# Designing a minibinder for Babesia prefoldin subunit 2

The surface that the binder covers on Babesia prefoldin subunit 2 is a pair of strands with exposed backbone edges, flanked by helices bearing both nonpolar and charged side chains. All structures and binding effects here are computed predictions, not experimental findings.

Target sequence: MDSIEAKREAYKKLEKERVRLLGQMDDLSQESAEHTLVLNTLSTLPDDRRCYRIIGKVAVERTVAEVRPALAAYAEKVNELQKATEEKLNFINQEVAKLTRAFTTPTENA

Starting binder, 64 residues: RSINLSKYNLPSSGKRREELEKLIEEIAKEIIEAFGVDPNEPLLILTEQYVFIFNKEEIEEILQ

Computed backbone of the complex, before any changes:
């Protein structure tokens, strides 16, 4: 595989991964916003207020006090995934920039 | 206390909120009936990825 064809294949792989990560980031951002609103709502409710959590194939009765830590932990996980996804996007964008520069501005310092 | 949801086709993950909403409404009806939920207070149902909140009007539509 010659140098130009190798760069073309690398670009295609990077572009596919970038599109996937952008979709993932959009999904995570929507999920994060929803969780923030729910946590704010729960913060105004009595600790003994009933709610129902679906775990696997079972619905269980819980209180707001019981679910708040689980929702907070999940929101933290979403934030960690957003950060990781953003870092991957940044890396992908840097690699694309390197390939684009190689096509349009050959190395001057060879 | 708990109820079994095996009769519902619950996905393990990856579904969008909108795709789950109708299924969750069916489950909400069963939860209301099984636990004797007060229809005048919002019903809170949590899945692995989402929280669904049903107000009085929405509960009435579910029970119709």
């Amino acid at each position: 595989m010659d140098s130009i064809e190798a760069k073309r294949e690398a670009y295609k792989k990077l572009e596919k991964e970038r599109v996937r990560l952008l979709g993932q980031m959009d999904d995570l951002s929507q999920e994060s916003a929803e969780h923030t609103l729910v946590l704010n709502t729960l913060s105004t409710l009595p600790d003994d207020r009933r709610c129902y959590r679906i775990i696997g194939k079972v619905a269980v009765e819980r209180t707001v006090a019981e679910v708040r830590p689980a929702l907070a932990a999940y929101a933290e996980k979403v934030n960690e995934l957003q950060k990781a996804t953003e870092e991957k996007l940044n890396f992908i964008n840097q690699e694309v920039a390197k390939l684009t520069r190689a096509f349009t501005t050959p190395t001057e310092n060879a | 206390r708990s109820i079994n949801l095996s009769k519902y086709n619950l996905p393990s993950s990856g579904k969008r909120r909108e795709e789950l909403e109708k299924l969750i409404e069916e489950i909400a009806k069963e939860i209301i009936e099984a636990f004797g939920v007060d229809p005048n207070e919002p019903l809170l149902i949590l899945t692995e990825q989402y929280v669904f909140i049903f107000n009085k009007e929405e509960i009435e539509e579910i029970l119709q």

Every replacement is in the binder. Each mutant is compared with the baseline, the best design so far.

## Contacts across the interface

Problem: Are leucine 5 to phenylalanine and arginine 17 to glutamate together a gain or a loss for binding?

Solution: A predicted loss. The ring at loop position 5 keeps most of leucine's contacts but misses target Ile54. On the first helix, charge reversal removes the salt bridge to target Glu34. Either could be responsible.

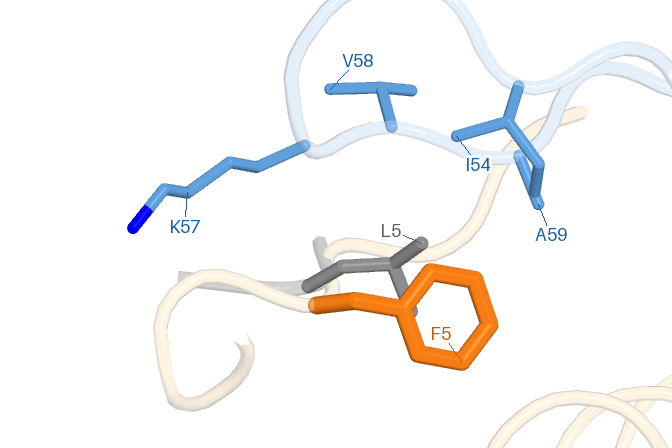
Leucine 5 to phenylalanine near target Ile54, Lys57, Val58 and Ala59, with the old side chain gray, the new orange and the target blue. Throughout, dashed lines are the polar contacts of just the one model drawn; some don't hold up in repeat predictions, and the text doesn't count them.

Problem: How does glutamine 49 to arginine change affinity?

Solution: It is predicted to leave it about unchanged. This loop residue trades a backbone hydrogen bond to target His35 and packing against Tyr74 for a salt bridge to Glu31, apparently an even exchange.

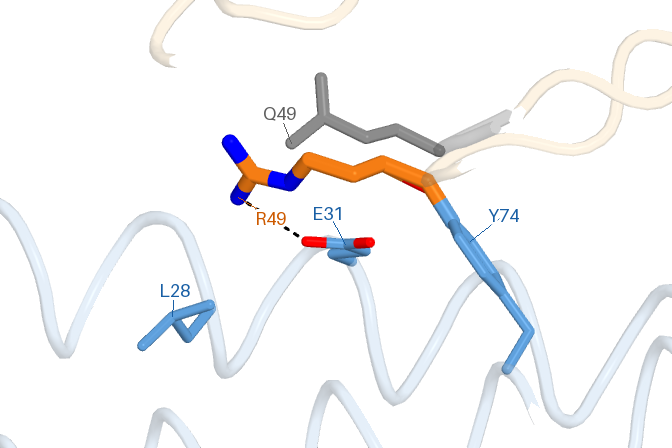
Glutamine 49 to arginine near target Leu28, Glu31 and Tyr74.

Problem: With isoleucine 27 to phenylalanine and proline 42 to tyrosine, would binding remain the same?

Solution: No, predicted binding falls sharply, and the mutant cannot be placed reliably. In the baseline, helical Ile27 touches target Ile54, while the backbone of loop residue Pro42 hydrogen-bonds to target Arg49. Added bulk or lost loop rigidity could be the cause.

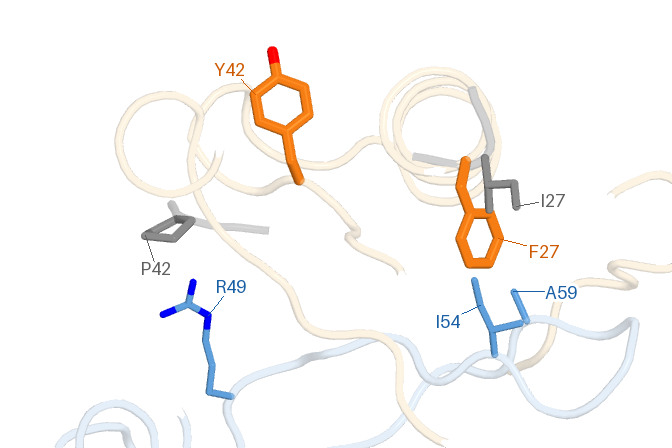
Isoleucine 27 to phenylalanine and proline 42 to tyrosine, overlaid on the earlier pose near target Arg49, Ile54 and Ala59.

Problem: Judge leucine 44 to aspartate with valine 51 to phenylalanine: does binding drop?

Solution: Yes, steeply in the model, leaving no trustworthy arrangement. Leu44, on the central (second) strand, meets target Cys51 and pairs with the Tyr52 backbone; Val51, on the third, meets target Val38 and Leu71. Aspartate favors strands poorly, and phenylalanine may crowd the helices.

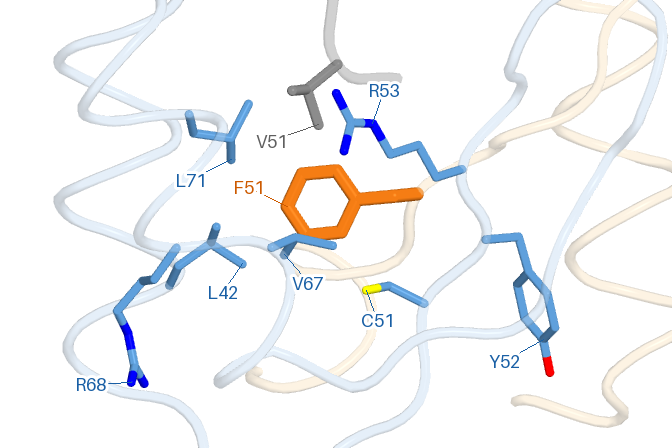
Valine 51 to phenylalanine, overlaid on the earlier pose near target Leu42, Val67 and Leu71.

## The hairpin beside target Arg49

Problem: Does isoleucine 53 to glutamate compromise binding?

Solution: No, it is a predicted improvement and joins the baseline. Isoleucine on the third strand has no lasting target contact, whereas glutamate forms a salt bridge with target Arg49, a plausible source of the gain. Binder Glu48 also picks up target His35 and Tyr74, though binder Leu46 loses Leu71.

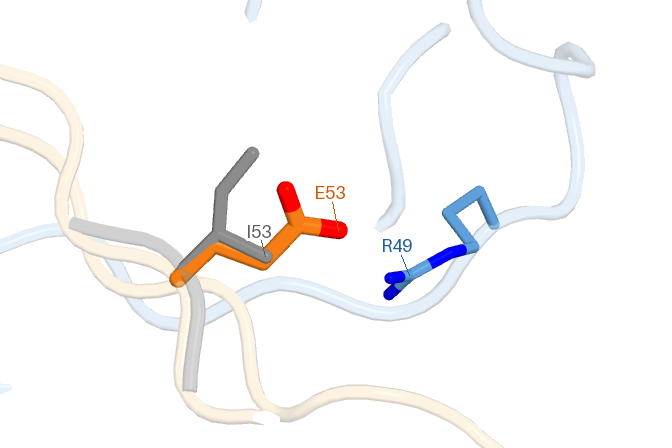
Isoleucine 53 to glutamate near target Arg49, with the old binder overlaid on the new pose.

Problem: Are leucine 44 to glutamate and leucine 46 to valine a gain or a loss?

Solution: Seemingly neither, by prediction, so both leucines stay. Glu44 adds a salt bridge to target Arg49, but binder Glu41 loses its own. The shorter Val46 gives up target Arg53. Both central-strand positions retain their backbone pairing, and the changes may cancel.

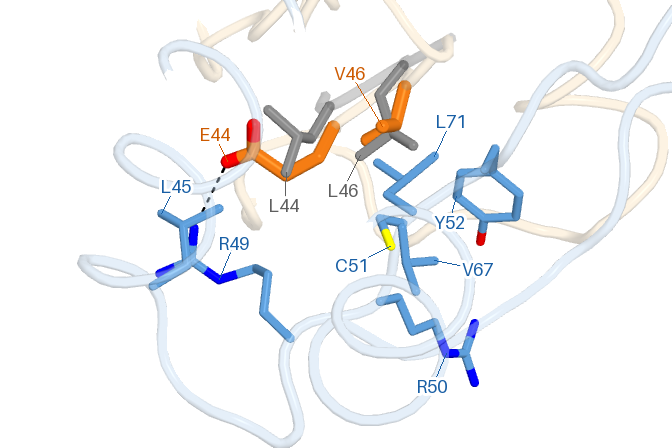
Leucine 44 to glutamate and leucine 46 to valine near target Leu45, Arg49, Cys51 and Tyr52.

Problem: How do leucine 43 to isoleucine and leucine 46 to glutamine change affinity?

Solution: They are expected to lower it. Ile43 still rests against target Tyr52. Gln46 hydrogen-bonds to target Arg53 but leaves Cys51 and puts an amide against nonpolar Val67 and Leu71, possibly a poor match. Binder Arg1 and Glu41 also lose salt bridges.

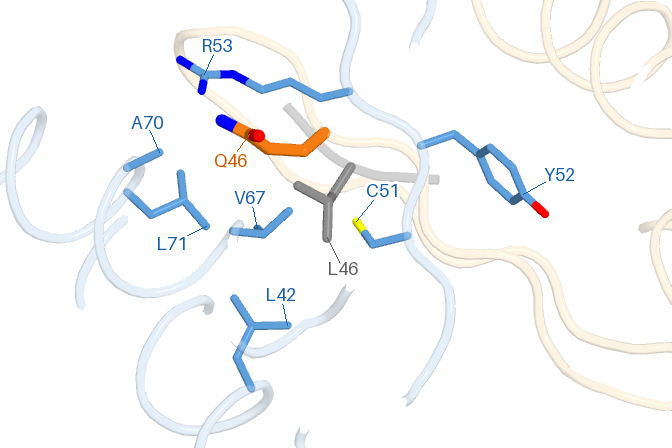
Leucine 46 to glutamine near target Cys51, Arg53, Val67 and Leu71.

## The amino-terminal segment and loops

Problem: With serine 2 to leucine and leucine 5 to glutamine, would binding remain the same?

Solution: No, the model has it decreasing greatly. Position 2 loses target Val60, and position 5 loses Ile54, Lys57, Val58 and Ala59. Backbone bonds from binder Arg1 and Ile3 vanish too, suggesting that the first strand peels away, perhaps for want of a nonpolar anchor shaped like leucine.

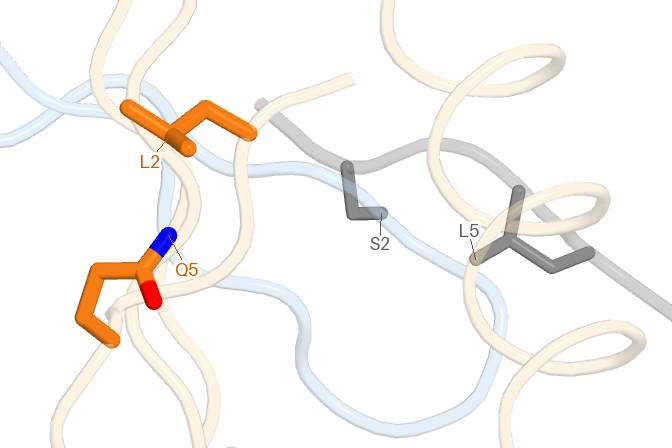
Serine 2 to leucine and leucine 5 to glutamine, with the old binder overlaid on the new pose and no target residue within drawing range.

Problem: Judge serine 6 to lysine with leucine 44 to glutamine: does binding drop?

Solution: Yes, predicted binding plunges, with no dependable placement. Loop residue Ser6 only grazes target Lys57, which another lysine might repel. Leu44 lies against target Cys51, but glutamate was tolerated there in an earlier pair, so polarity alone is an inadequate explanation.

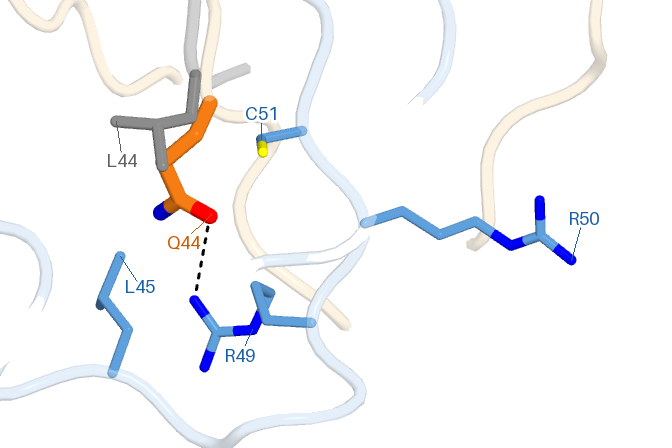
Leucine 44 to glutamine near target Leu45, Arg49, Arg50 and Cys51.

Problem: Do glutamate 41 to aspartate and glutamate 48 to glutamine compromise binding?

Solution: Yes, severely in the prediction, and the pose becomes uncertain. In the baseline these loop glutamates form salt bridges with target Arg49 and Arg53, respectively. Aspartate has less reach and glutamine no charge, but those contacts hardly explain so large a loss.

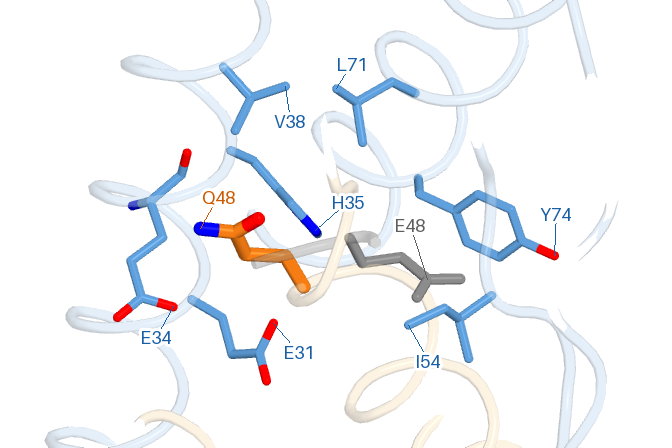
Glutamate 48 to glutamine near target His35, Val38 and Tyr74.

Problem: Is leucine 10 to aspartate a gain or a loss?

Solution: A computed loss. Leucine in this loop leans on target Lys57; aspartate makes no lasting contact despite its complementary charge. Packing against the lysine's hydrocarbon stem seems more useful here. Binder Thr47, Glu48 and Val51 also lose contacts.

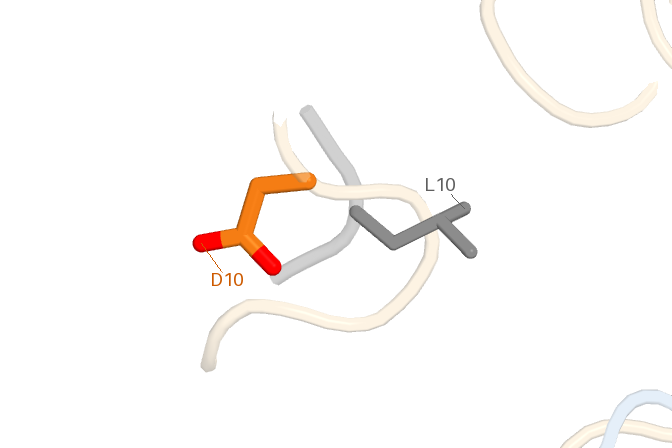
Leucine 10 to aspartate, with the old binder overlaid on the new pose and no target residue within drawing range.

Problem: How do asparagine 4 to serine and glutamine 49 to arginine change affinity?

Solution: They are predicted to raise it, and both enter the baseline. Position 4, on the first strand, merely brushes target Lys57 either way. Binder Arg49 gives up glutamine's hydrogen bond to target Tyr74, lies against acidic Glu31 and Glu34, and forms a salt bridge with the latter. Arginine alone was neutral in the starting design, so the gain cannot be assigned to it.

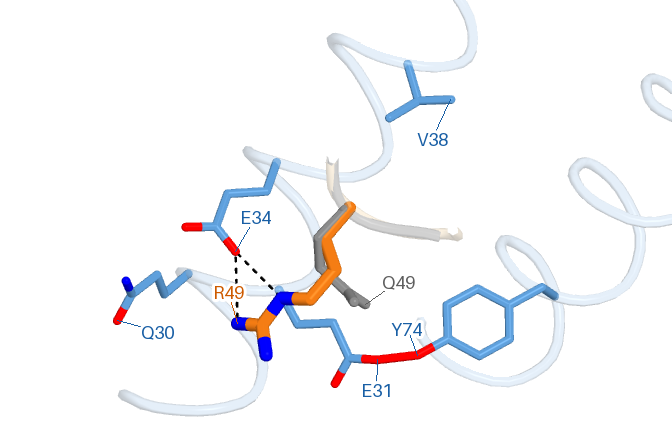
Glutamine 49 to arginine near target Glu31, Glu34 and Tyr74.

## The paired strands and adjoining turn

Problem: If isoleucine 45 to valine were the only difference, would binding remain the same?

Solution: Yes, roughly, in the model. Valine is smaller but still branched and nonpolar, and it preserves the central strand's contact with target Ile54. The baseline keeps isoleucine.

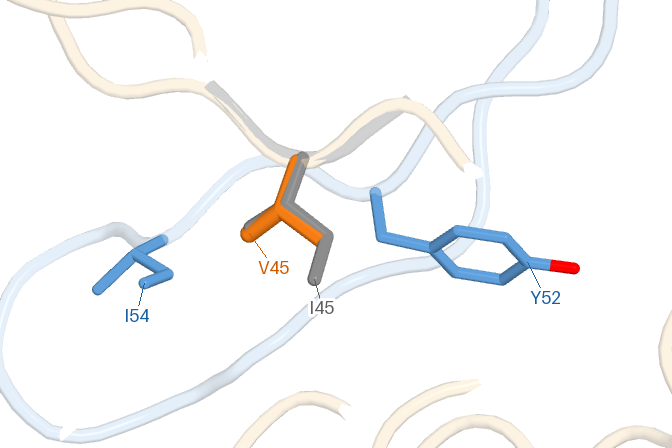
Isoleucine 45 to valine near target Tyr52 and Ile54.

Problem: Judge serine 2 to histidine with glutamate 48 to threonine: does binding drop?

Solution: No, predicted binding holds steady, and neither is adopted. His2 touches target Val58 as well as Val60. Thr48 keeps target His35 and Tyr74 but loses the salt bridge to Arg53, which therefore appears dispensable.

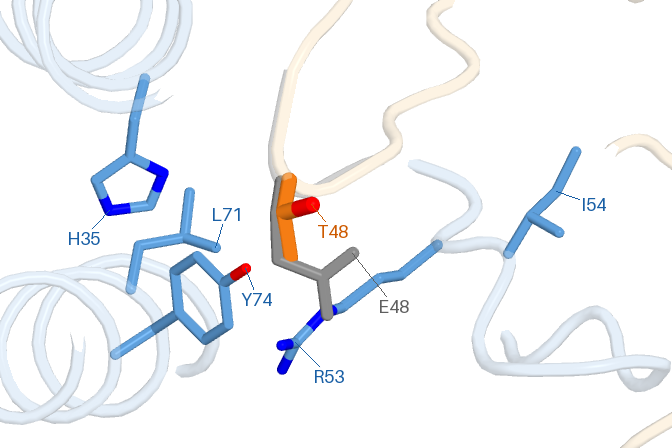
Glutamate 48 to threonine near target His35, Arg53 and Tyr74.

Problem: Does isoleucine 45 to asparagine compromise binding?

Solution: Yes, the predicted loss is large, and no credible pose emerges. Isoleucine and valine both offer target Ile54 a nonpolar surface and favor strands. Asparagine does neither, which likely unsettles the center of the interface.

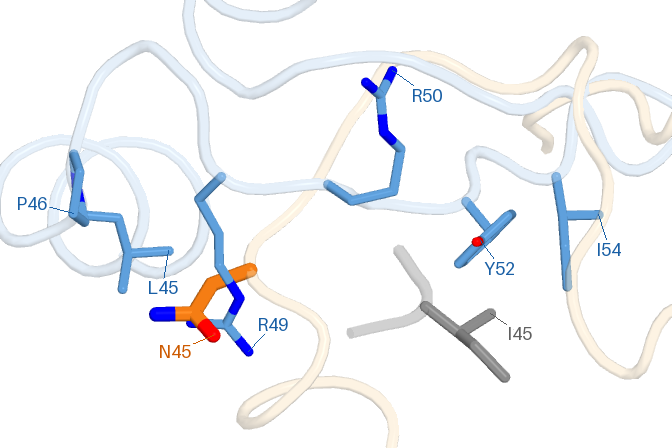
Isoleucine 45 to asparagine, overlaid on the earlier pose near target Tyr52 and Ile54.

Problem: Are leucine 46 to tyrosine and glutamate 48 to asparagine a gain or a loss?

Solution: A predicted gain, and both join the baseline. Tyr46 keeps leucine's contacts and adds packing against target Leu42, Tyr52 and Val67. Asn48, like threonine, retains target His35 and Tyr74 without the salt bridge. The ring may fill the space better, though neither replacement is tested alone.

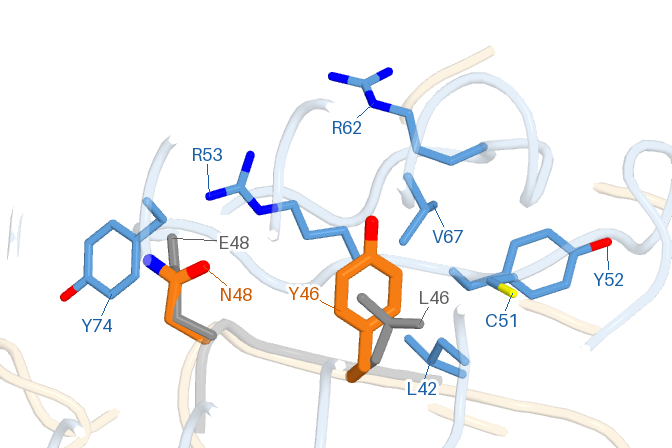
Leucine 46 to tyrosine and glutamate 48 to asparagine near target Leu42, Cys51, Val67 and Tyr74.

Problem: How does tyrosine 50 to leucine change affinity?

Solution: Very little, by prediction, so tyrosine stays. This turn residue leaves target Glu34 and only skims Val38, which binder Tyr46 now reaches. The ring at position 50 seems inessential.

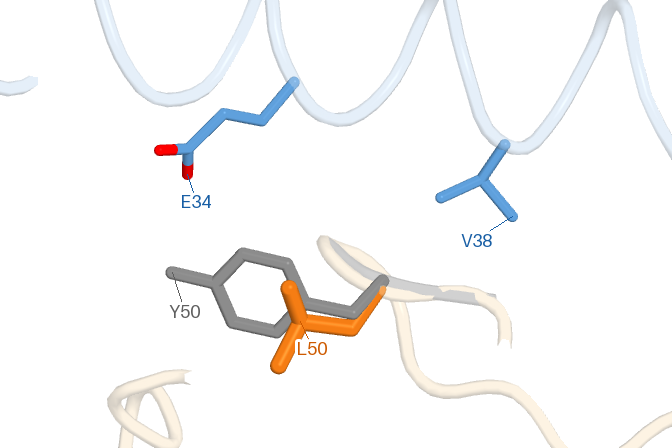
Tyrosine 50 to leucine near target Glu34 and Val38.

Problem: With arginine 1 to leucine and leucine 5 to methionine, would binding remain the same?

Solution: No, computed binding decreases sharply. Position 1 loses its backbone bond to target Glu61, position 5 loses its hold around Ile54 and Lys57, and binder Ser2 and Ile3 detach. Methionine is nonpolar too, so leucine's shape may matter, or the loss may stem from position 1.

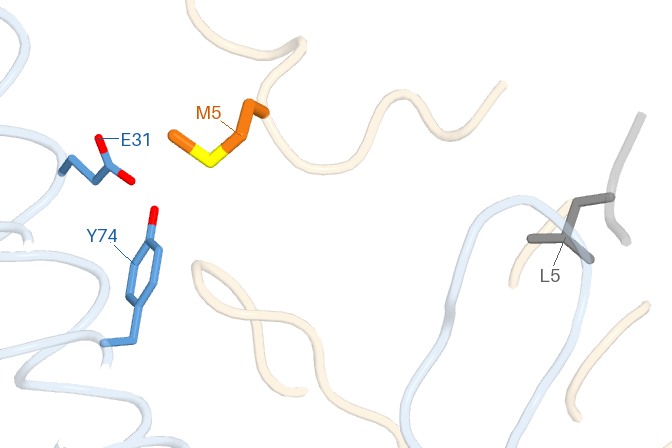
Leucine 5 to methionine near target Glu31 and Tyr74, with the old binder overlaid on the new pose.

## What this target wants

The best design carries Ser4, Tyr46, Asn48, Arg49 and Glu53. Its modelled interface is confident, and its predicted binding is far better than the starting binder's.

Best design: RSISLSKYNLPSSGKRREELEKLIEEIAKEIIEAFGVDPNEPLLIYTNRYVFEFNKEEIEEILQ

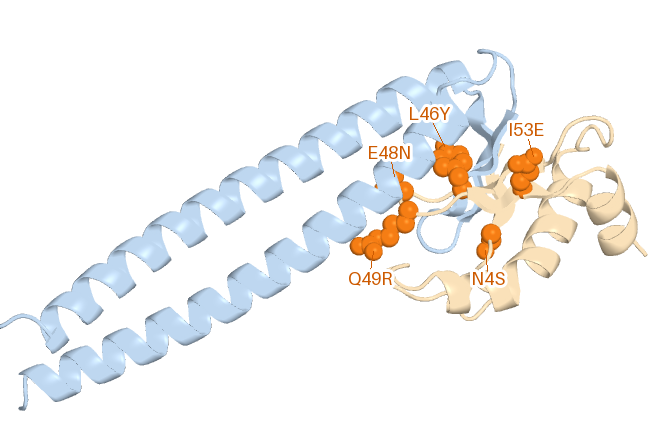
The final complex, with the target pale blue, the binder pale orange and side chains that differ from the start as orange spheres.

The predictions favor backbone pairing along both target edges: binder positions 1, 3 and 5 with target Glu61, Ala59 and Lys57, and positions 44 and 46 with target Tyr52 and Ile54. Binder Ile27, Ile31, Phe35, Val37 and Leu43 cover the nonpolar strand face. The preferred side chains are leucine at 5 and 10, isoleucine or valine at 45, and, as part of a pair, tyrosine at 46 with asparagine at 48.

At the rim, they favor glutamate at 53, near target Arg49, although its salt bridge is not a steady contact in the final model. Binder Glu41 does engage that arginine, and binder Arg49 complements target Glu31 and Glu34.

They disfavor asparagine at 45 and aspartate at 10. Replacing Leu5, enlarging Ile27 or Val51, and altering Glu41 or Pro42 also look risky, though that evidence comes only from paired replacements.